# Substitutions at the interface of an antibody and a helix-turn-helix protein

The starting design was an antibody Fv, a pair of heavy-chain and light-chain variable domains, modelled against a helix-turn-helix domain containing protein.

Target: MNNKDLQALEKLFGKAVVEKPEKGFYTRREIQKMWNSSEPIISRKLSAALKNGLVEMRMYRVKSGMVTRPVPHYRVK

Starting design: VH: QVQLVESGGGVVQPGRSLRLSCAASGFTISKYSMHWVRQAPGKGLEWVAVIEVLFNEIYYTDSVKGRFTISRDNSKNTLYLQMNTLRAEDTAVYYCARLPGPMTYPKSQKEAVWGKGTTVTVSS VL: DIQMTQSPSSLSASVGDRVTITCRASQSIDYDLNWYQQKPGKAPKLLIYAADDLQSGVPSRFSGSGSGTDFTLTISSLQPEDFATYYCQQDMFLPLTFGGGTKVEIK

Folding the sequences together gives this model.
Amino acid sequence: MNNKDLQALEKLFGKAVVEKPEKGFYTRREIQKMWNSSEPIISRKLSAALKNGLVEMRMYRVKSGMVTRPVPHYRVK
Amino acid sequence: QVQLVESGGGVVQPGRSLRLSCAASGFTISKYSMHWVRQAPGKGLEWVAVIEVLFNEIYYTDSVKGRFTISRDNSKNTLYLQMNTLRAEDTAVYYCARLPGPMTYPKSQKEAVWGKGTTVTVSS
Amino acid sequence: DIQMTQSPSSLSASVGDRVTITCRASQSIDYDLNWYQQKPGKAPKLLIYAADDLQSGVPSRFSGSGSGTDFTLTISSLQPEDFATYYCQQDMFLPLTFGGGTKVEIK
């Protein structure tokens, strides 16, 4: 199976290509570690920062074992 | 011209309190994360506290939690550090600083601003 | 907390020498690494931010390199005014942490 065949199969079956997030985008867990803060505090503050337009969110697919899933990533505007 | 000027340092006995002030000019203090960083005699730099603008939260290094309180008065454009229950190991030059914190992007627009420092000596 | 291991702790060099100072982070900090110069009795002065970006007004003889865990500050031709202590500092994680410093002495 060559590279063109692999790409065609991924398109047909809708499998997402795992992409490296754009610079400055971090997951909630990464932000929790960066700020040395608890999960409830970070979750509440990220929600508020999104509502107030201080942070933007994009979904990037992350590999977890055999599965990829879209996970929210956040960046300061 | 952007400037930070600390005051309030002095010589005190262990267990006493001091309040440090940091007057800012050339920028609005409430728009930036503001930090205290200290340097013990002959030692390196140690981060102490931040009042930050992204999450509107306050963070302290572990050795000062429960004893020190960072605050600001936006009408006076001034940052404070209330230091209670002072210990000999708190002896240092204290700098106030405008620094970026985590998640700052792009870093290319970061402009660190430091005050001259104010000296706190805690001795019997 | 992110430990920043800086080496050497001190060095002596002549005017015109190339000086290299290294800094290692205990885990990846991507490129979120700053270099400061501090002279006795003075506040730290930012030289390099984002690992390799020169701060405005800093002479071009200063340069930075590295990413992840290993970083280097280079002074291409040491000048008498470069006598100082140099610190690396990471700003990816709280608490913000500094290296132990490198004292540069001019022979």

The antibody sat around the target's helical Met34 and Trp35. Heavy-chain Glu52, Leu54, Phe55, Tyr59 and Pro102 surrounded the tryptophan, while light-chain Met92, Phe93 and Leu94 met the methionine. Heavy-chain Met103 and Tyr105 reached the target strand running from Tyr74 to Val76.

All structures and binding effects here were predicted by computation rather than measured. Numbering is sequential along each chain and follows no antibody scheme.

## Heavy-chain p.Phe55Leu/p.Pro102Ile

This pair was predicted to weaken binding greatly relative to the start. Phe55 had nestled among target Ile31, Trp35, Ile42, Lys45 and Leu46, and Pro102 against Met34 and Trp35. The variant could not be placed reliably. Leucine may have underfilled the hydrophobic patch, or losing proline may have loosened the loop.

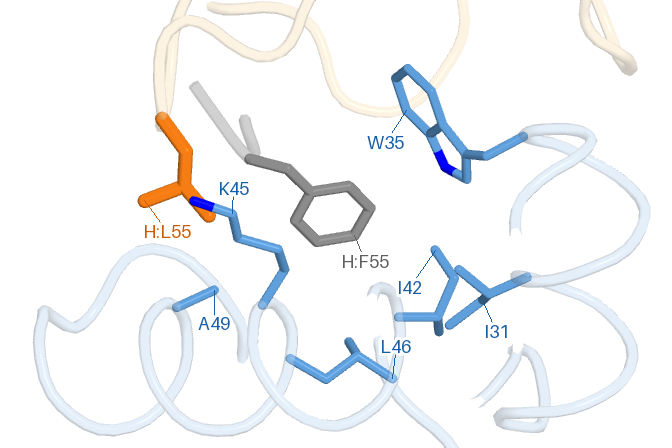
Heavy-chain p.Phe55Leu overlaid on the earlier pose, with the old side chain gray, the new one orange and target residues, including Trp35 and Ile42, blue. Dashes in these pictures mark polar contacts in a single prediction; the text counts only contacts that most of the models share.

## Heavy-chain p.Asn56His/p.Tyr105Phe

Predicted binding weakened sharply. Asn56 had only grazed target Lys45, whereas Tyr105 had rested on Lys23, Gly24 and Arg75. Histidine added bulk and phenylalanine removed a hydroxyl, but without a dependable pose the cause remained unclear.

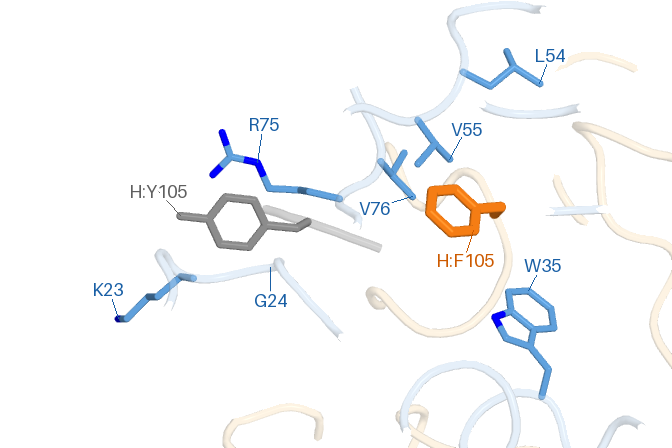
Heavy-chain p.Tyr105Phe overlaid on the earlier pose near target Lys23, Gly24 and Arg75.

## Heavy-chain p.Asn56Ser/p.Pro102Val

These substitutions were also predicted to weaken binding severely, and gave no trustworthy pose. Serine shortened a marginal contact residue. Valine kept a nonpolar group where proline had met target Met34 and Trp35, but lacked the ring that restrains the backbone, which may have mattered.

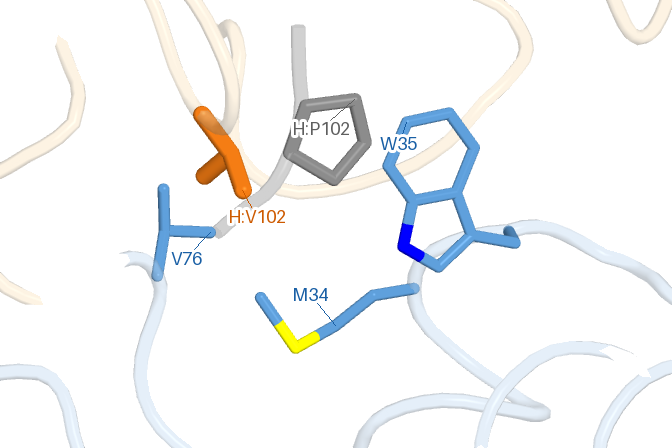
Heavy-chain p.Pro102Val overlaid on the earlier pose near target Met34 and Trp35.

## Heavy-chain p.Pro102Arg/p.Tyr105Gly

Much weaker binding was predicted, and the new contacts were uncertain. Arginine put a charge where proline had faced hydrophobic side chains, while glycine removed the ring that had lain against target Lys23 and Arg75. Either could have unsettled the loop.

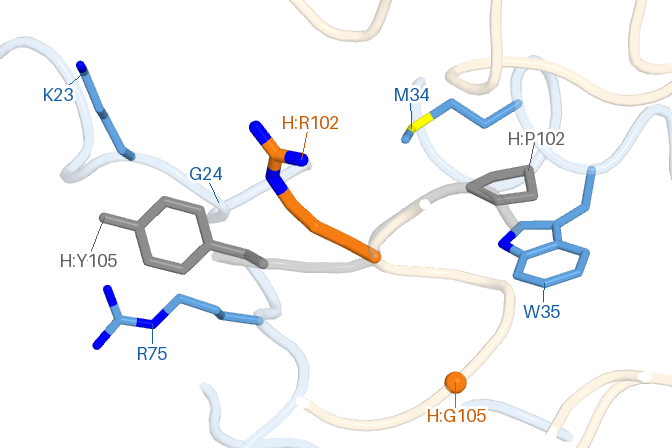
Heavy-chain p.Pro102Arg/p.Tyr105Gly overlaid on the earlier pose near target Lys23, Met34, Trp35 and Arg75.

## Light-chain p.Gln55Glu/p.Leu94Phe

Together these were predicted to strengthen binding, and both were carried forward into the best design so far. Like leucine, Phe94 touched target Trp35 and made a backbone hydrogen bond with Met34; its aromatic ring may have suited the tryptophan better. Position 55 had no stable target contact before or after.

Elsewhere, heavy-chain Glu52 gained a hydrogen bond to target Trp35, while heavy-chain Pro102 lost contact with target Met34. Neither substitution could be credited alone.

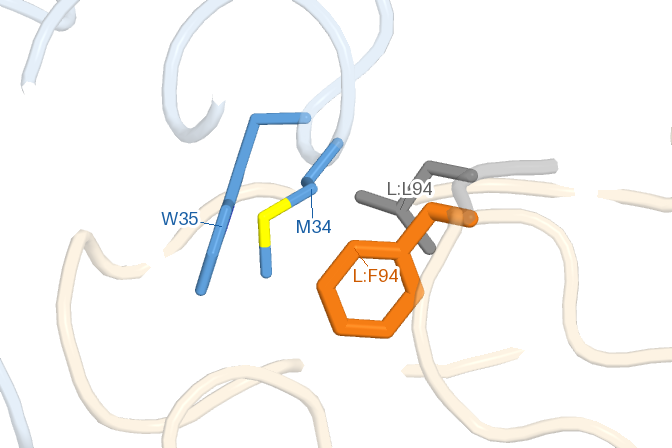
Light-chain p.Leu94Phe beside target Met34 and Trp35.

## Heavy-chain p.Tyr105Glu/p.Glu111Gln and light-chain p.Asp32Glu

Predicted binding strengthened again, and all three joined the best design so far. Tyr105 had by now touched only target Lys23. Glu105 instead lay against Arg75 and formed a backbone hydrogen bond with Val76, which perhaps outweighed repulsion from the target's nearby Glu56.

Light-chain Glu32 preserved aspartate's hydrogen bond and packing with target Tyr26, and heavy-chain position 111 remained without a lasting contact. Heavy-chain Met103 also reached Tyr26, although light-chain Phe94 lost its backbone bond to target Met34.

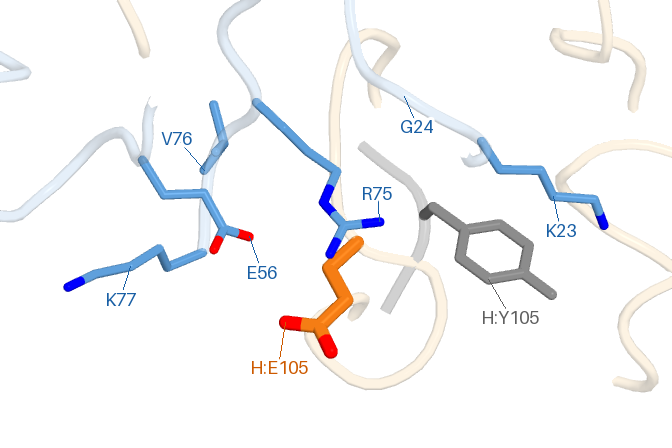
Heavy-chain p.Tyr105Glu with target Lys23, Glu56, Arg75 and Val76.

## Heavy-chain p.Glu105Ser/p.Ser108Phe

This design was predicted to leave binding essentially unchanged and was not kept. Ser105 still touched target Arg75 and escaped the like charge of Glu56, but lost the backbone bond to Val76. Phe108 leaned on target Lys77, which serine had only brushed. Gains and losses may have cancelled.

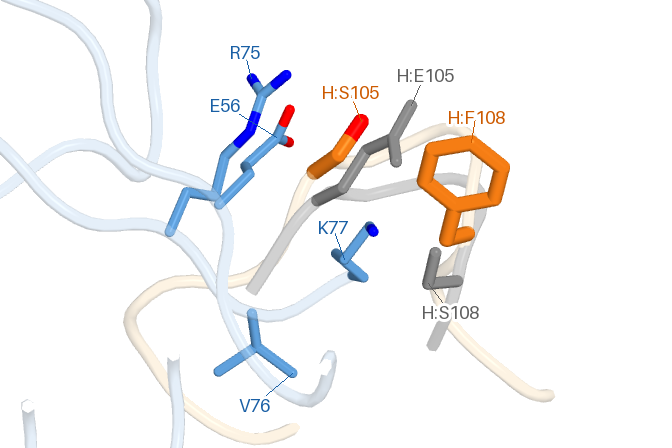
Heavy-chain p.Glu105Ser/p.Ser108Phe with target Glu56, Arg75, Val76 and Lys77.

## Heavy-chain p.Pro102Glu/p.Ser108Arg and light-chain p.Tyr31Leu

The combination was predicted to weaken binding greatly, with no reliable pose. Glutamate introduced charge near target Met34 and Trp35, and arginine risked repelling Lys77. Leucine could not reproduce the hydrogen bond from light-chain Tyr31 to target Lys20. Any of these could have contributed.

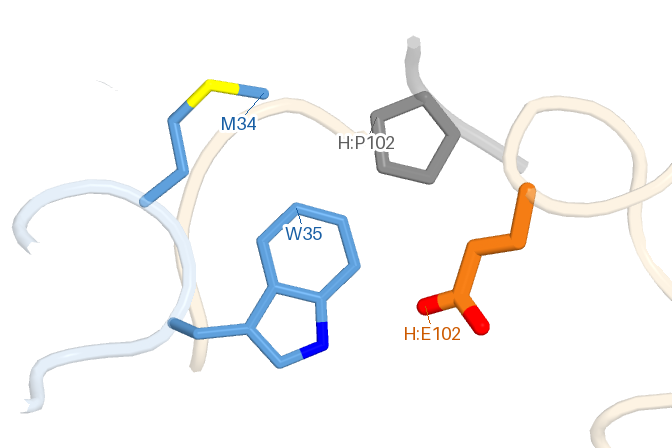
Heavy-chain p.Pro102Glu overlaid on the earlier pose near target Met34 and Trp35.

## Heavy-chain p.Leu54Ser and light-chain p.Tyr31Trp

Computed binding fell steeply. Leu54 had packed against target Trp35 and Val76, and Tyr31 against Lys20 and Lys23. The new arrangement was uncertain, but serine offered less hydrophobic surface, and the bulkier tryptophan lacked tyrosine's hydroxyl.

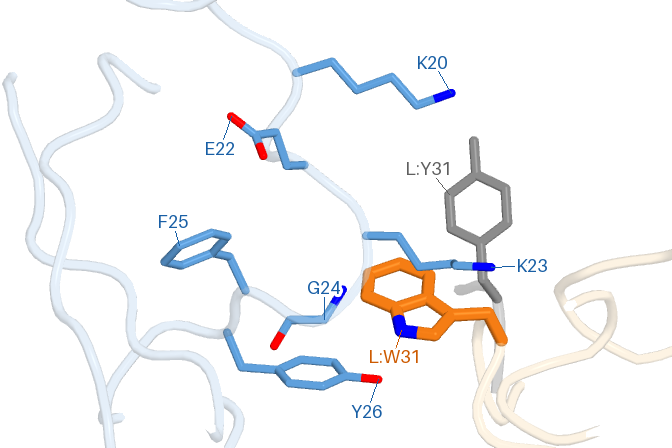
Light-chain p.Tyr31Trp near target Lys20, Lys23 and Tyr26.

## Heavy-chain p.Ser108Gly and light-chain p.Asp30Leu

Here too, binding was predicted to weaken greatly. Leu30 stayed against target Tyr26 without aspartate's hydrogen bond, and Gly108 gave up a faint contact with Lys77. Heavy-chain Leu54 lost its packing with target Val76, heavy-chain Met103 lost its backbone bond to that residue, and heavy-chain Lys107 approached the target's positively charged Arg75. This wider rearrangement may explain the decline.

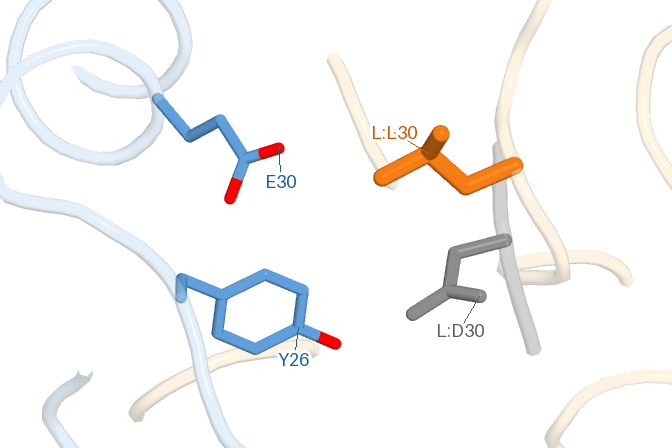
Light-chain p.Asp30Leu near target Tyr26 and Glu30.

## Heavy-chain p.Phe55Val and light-chain p.Asp52Trp/p.Phe93Trp

A large loss of binding was predicted, and no convincing pose emerged. Valine was probably too small for Phe55's hydrophobic site. In the light chain, Trp52 removed the charge behind a salt bridge to target Lys23, and Trp93 enlarged a ring that had fitted against Lys33 and Met34.

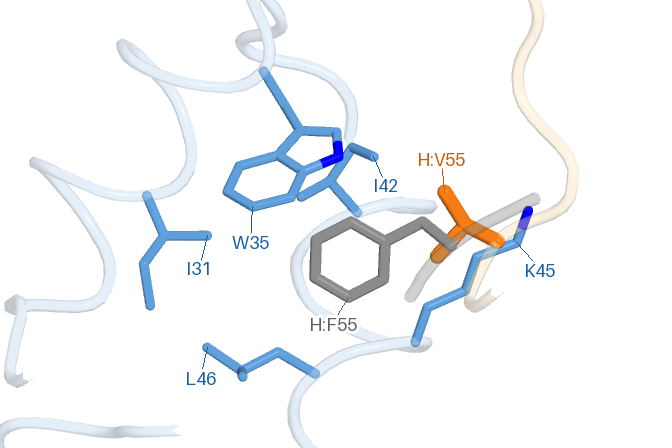
Heavy-chain p.Phe55Val overlaid on the earlier pose among target Ile31, Trp35, Ile42 and Leu46.

## Heavy-chain p.Ser108Glu and light-chain p.Phe94Tyr

These changes were predicted to weaken binding severely. Phe94 had sat against target Trp35, but tyrosine only skimmed it and Met34. Glu108 lost serine's slight contact with target Lys77 despite its complementary charge. Heavy-chain Glu52 lost its hydrogen bond to Trp35, and heavy-chain Phe55 parted from target Ile31 and Leu46. The added hydroxyl may have disturbed this central cluster.

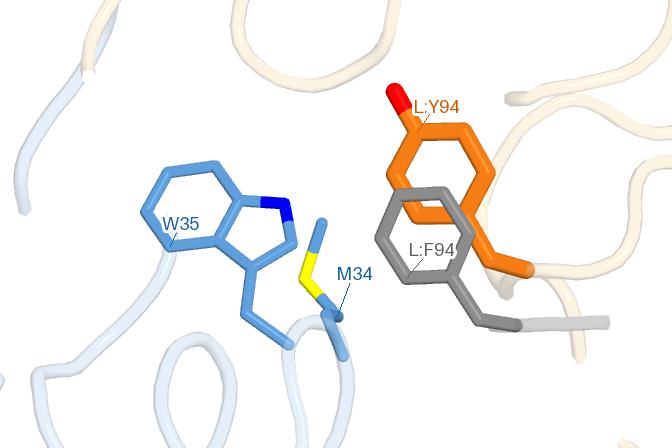
Light-chain p.Phe94Tyr beside target Met34 and Trp35.

## Heavy-chain p.Glu52Asp/p.Ser108Trp

Predicted binding weakened. The shorter Asp52 retained both hydrogen bonding and packing with target Trp35, and Trp108 grazed Lys77 much as serine had. The contacts did not explain the result.

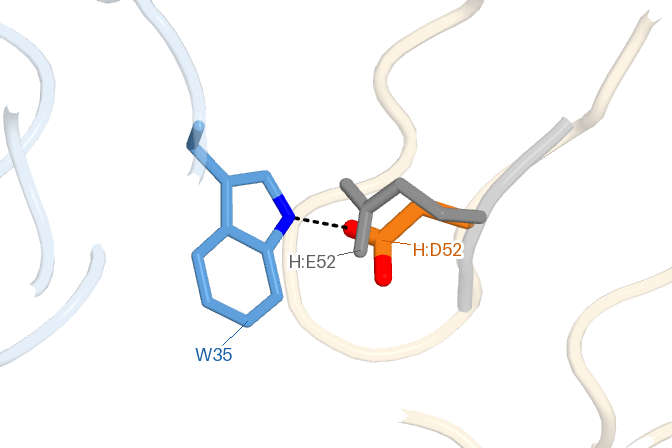
Heavy-chain p.Glu52Asp beside target Trp35.

## Heavy-chain p.Phe55Gln/p.Thr104Val

The pair was predicted to weaken binding sharply and left the pose unresolved. Polar glutamine was probably a poor match for the hydrophobic surface beneath Phe55. Valine kept the shape of Thr104, which had touched target Val76, but removed its hydroxyl.

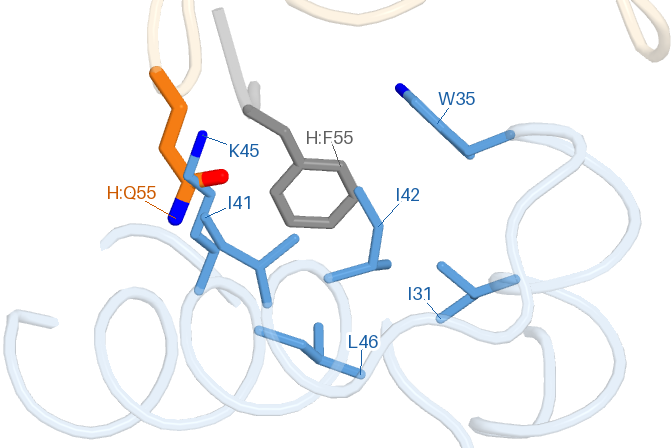
Heavy-chain p.Phe55Gln overlaid on the earlier pose among target Ile31, Trp35, Ile42 and Leu46.

## Heavy-chain p.Thr104Glu and light-chain p.Tyr31Phe/p.Phe93Tyr

Modelled binding became far weaker, with no dependable new contacts. Glutamate added charge near target Val76. Phe31 lacked the hydroxyl that had presumably bonded to target Lys20, while Tyr93 added one near Lys33 and Met34. Their effects could not be separated.

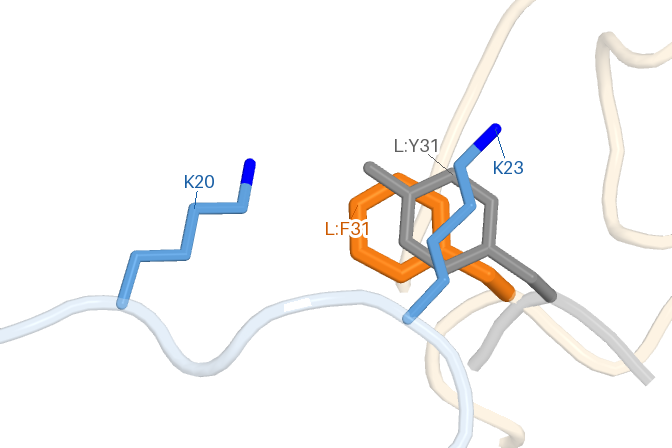
Light-chain p.Tyr31Phe near target Lys20 and Lys23.

## Heavy-chain p.Glu57Asp and light-chain p.Phe93Ile

This design was predicted to weaken binding. Asp57 preserved the salt bridge to target Lys45, but Ile93 scarcely reached Lys33 and Met34, where phenylalanine had packed. Light-chain Asp30 also lost its hydrogen bond to target Tyr26. Reduced packing was one plausible cause.

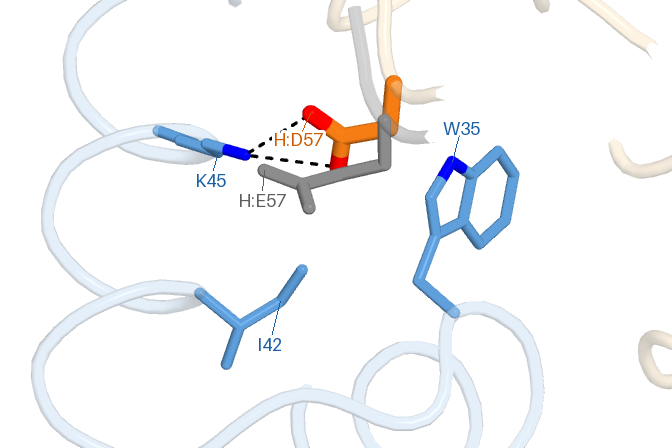
Heavy-chain p.Glu57Asp near target Trp35, Ile42 and Lys45.

## Light-chain p.Asp30Gly/p.Leu96Tyr

These substitutions were predicted to strengthen binding, and both entered the best design so far. Glycine gave up aspartate's hydrogen bond and packing with target Tyr26, and position 96 made no persistent target contact as either residue. The contacts did not account for the gain, though an indirect effect on loop shape was possible.

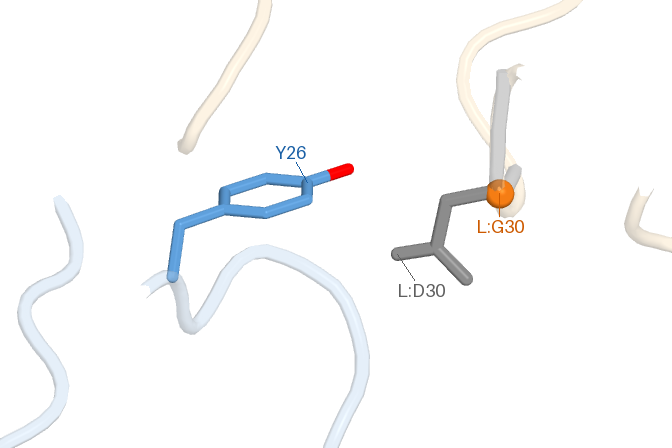
Light-chain p.Asp30Gly near target Tyr26.

## Heavy-chain p.Pro106Gly and light-chain p.Glu32Asp/p.Phe94Leu

Binding was predicted to weaken greatly, and the antibody could not be positioned reliably. Pro106 had rested against target Lys23, and glycine may have made its loop too flexible. The light-chain changes restored the smaller starting residues facing target Tyr26 and Trp35, so the cause could not be isolated.

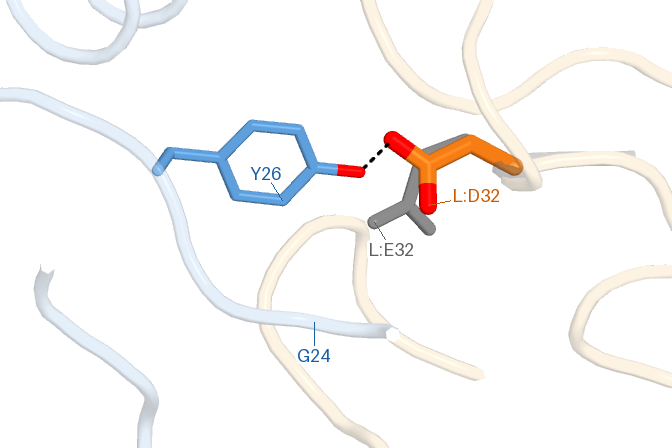
Light-chain p.Glu32Asp near target Gly24 and Tyr26.

## The best design overall

The best design carried heavy-chain p.Tyr105Glu/p.Glu111Gln and light-chain p.Asp30Gly/p.Asp32Glu/p.Gln55Glu/p.Leu94Phe/p.Leu96Tyr. It was predicted to bind far more strongly than the start, through a confidently modelled interface.

Its sequence: VH: QVQLVESGGGVVQPGRSLRLSCAASGFTISKYSMHWVRQAPGKGLEWVAVIEVLFNEIYYTDSVKGRFTISRDNSKNTLYLQMNTLRAEDTAVYYCARLPGPMTEPKSQKQAVWGKGTTVTVSS VL: DIQMTQSPSSLSASVGDRVTITCRASQSIGYELNWYQQKPGKAPKLLIYAADDLESGVPSRFSGSGSGTDFTLTISSLQPEDFATYYCQQDMFFPYTFGGGTKVEIK

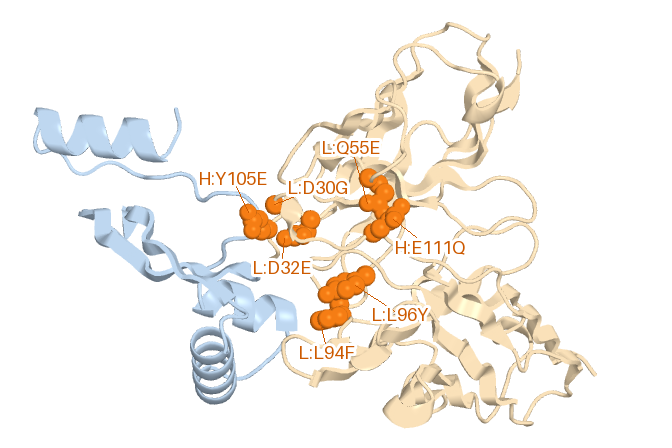
The whole complex, with the target pale blue, the antibody pale orange and side chains that differ from the start as orange spheres.

## What this target wants from a binder

The predictions favored a close, largely hydrophobic fit around target Met34 and Trp35: phenylalanines at heavy-chain 55 and light-chain 93 and 94, supported by heavy-chain Leu54, Pro102 and Met103. Heavy-chain Glu52 and Tyr59 added hydrogen bonds to Trp35, while heavy-chain Met103 and Glu105 paired their backbones with target Val76.

Around that core, they favored acidic residues facing lysines, with heavy-chain Glu57 at target Lys45 and light-chain Asp52 and Asp53 at target Lys23. Light-chain Tyr31 and Glu32 supplied hydrogen bonds to target Lys20 and Tyr26, respectively.

They disfavored designs that shrank heavy-chain Phe55, replaced the heavy-chain loop prolines, or altered the best design's aromatics at light-chain 31, 93 or 94, even by a hydroxyl. Because every design changed several residues at once, these predicted preferences hold more firmly for the combinations than for any single position.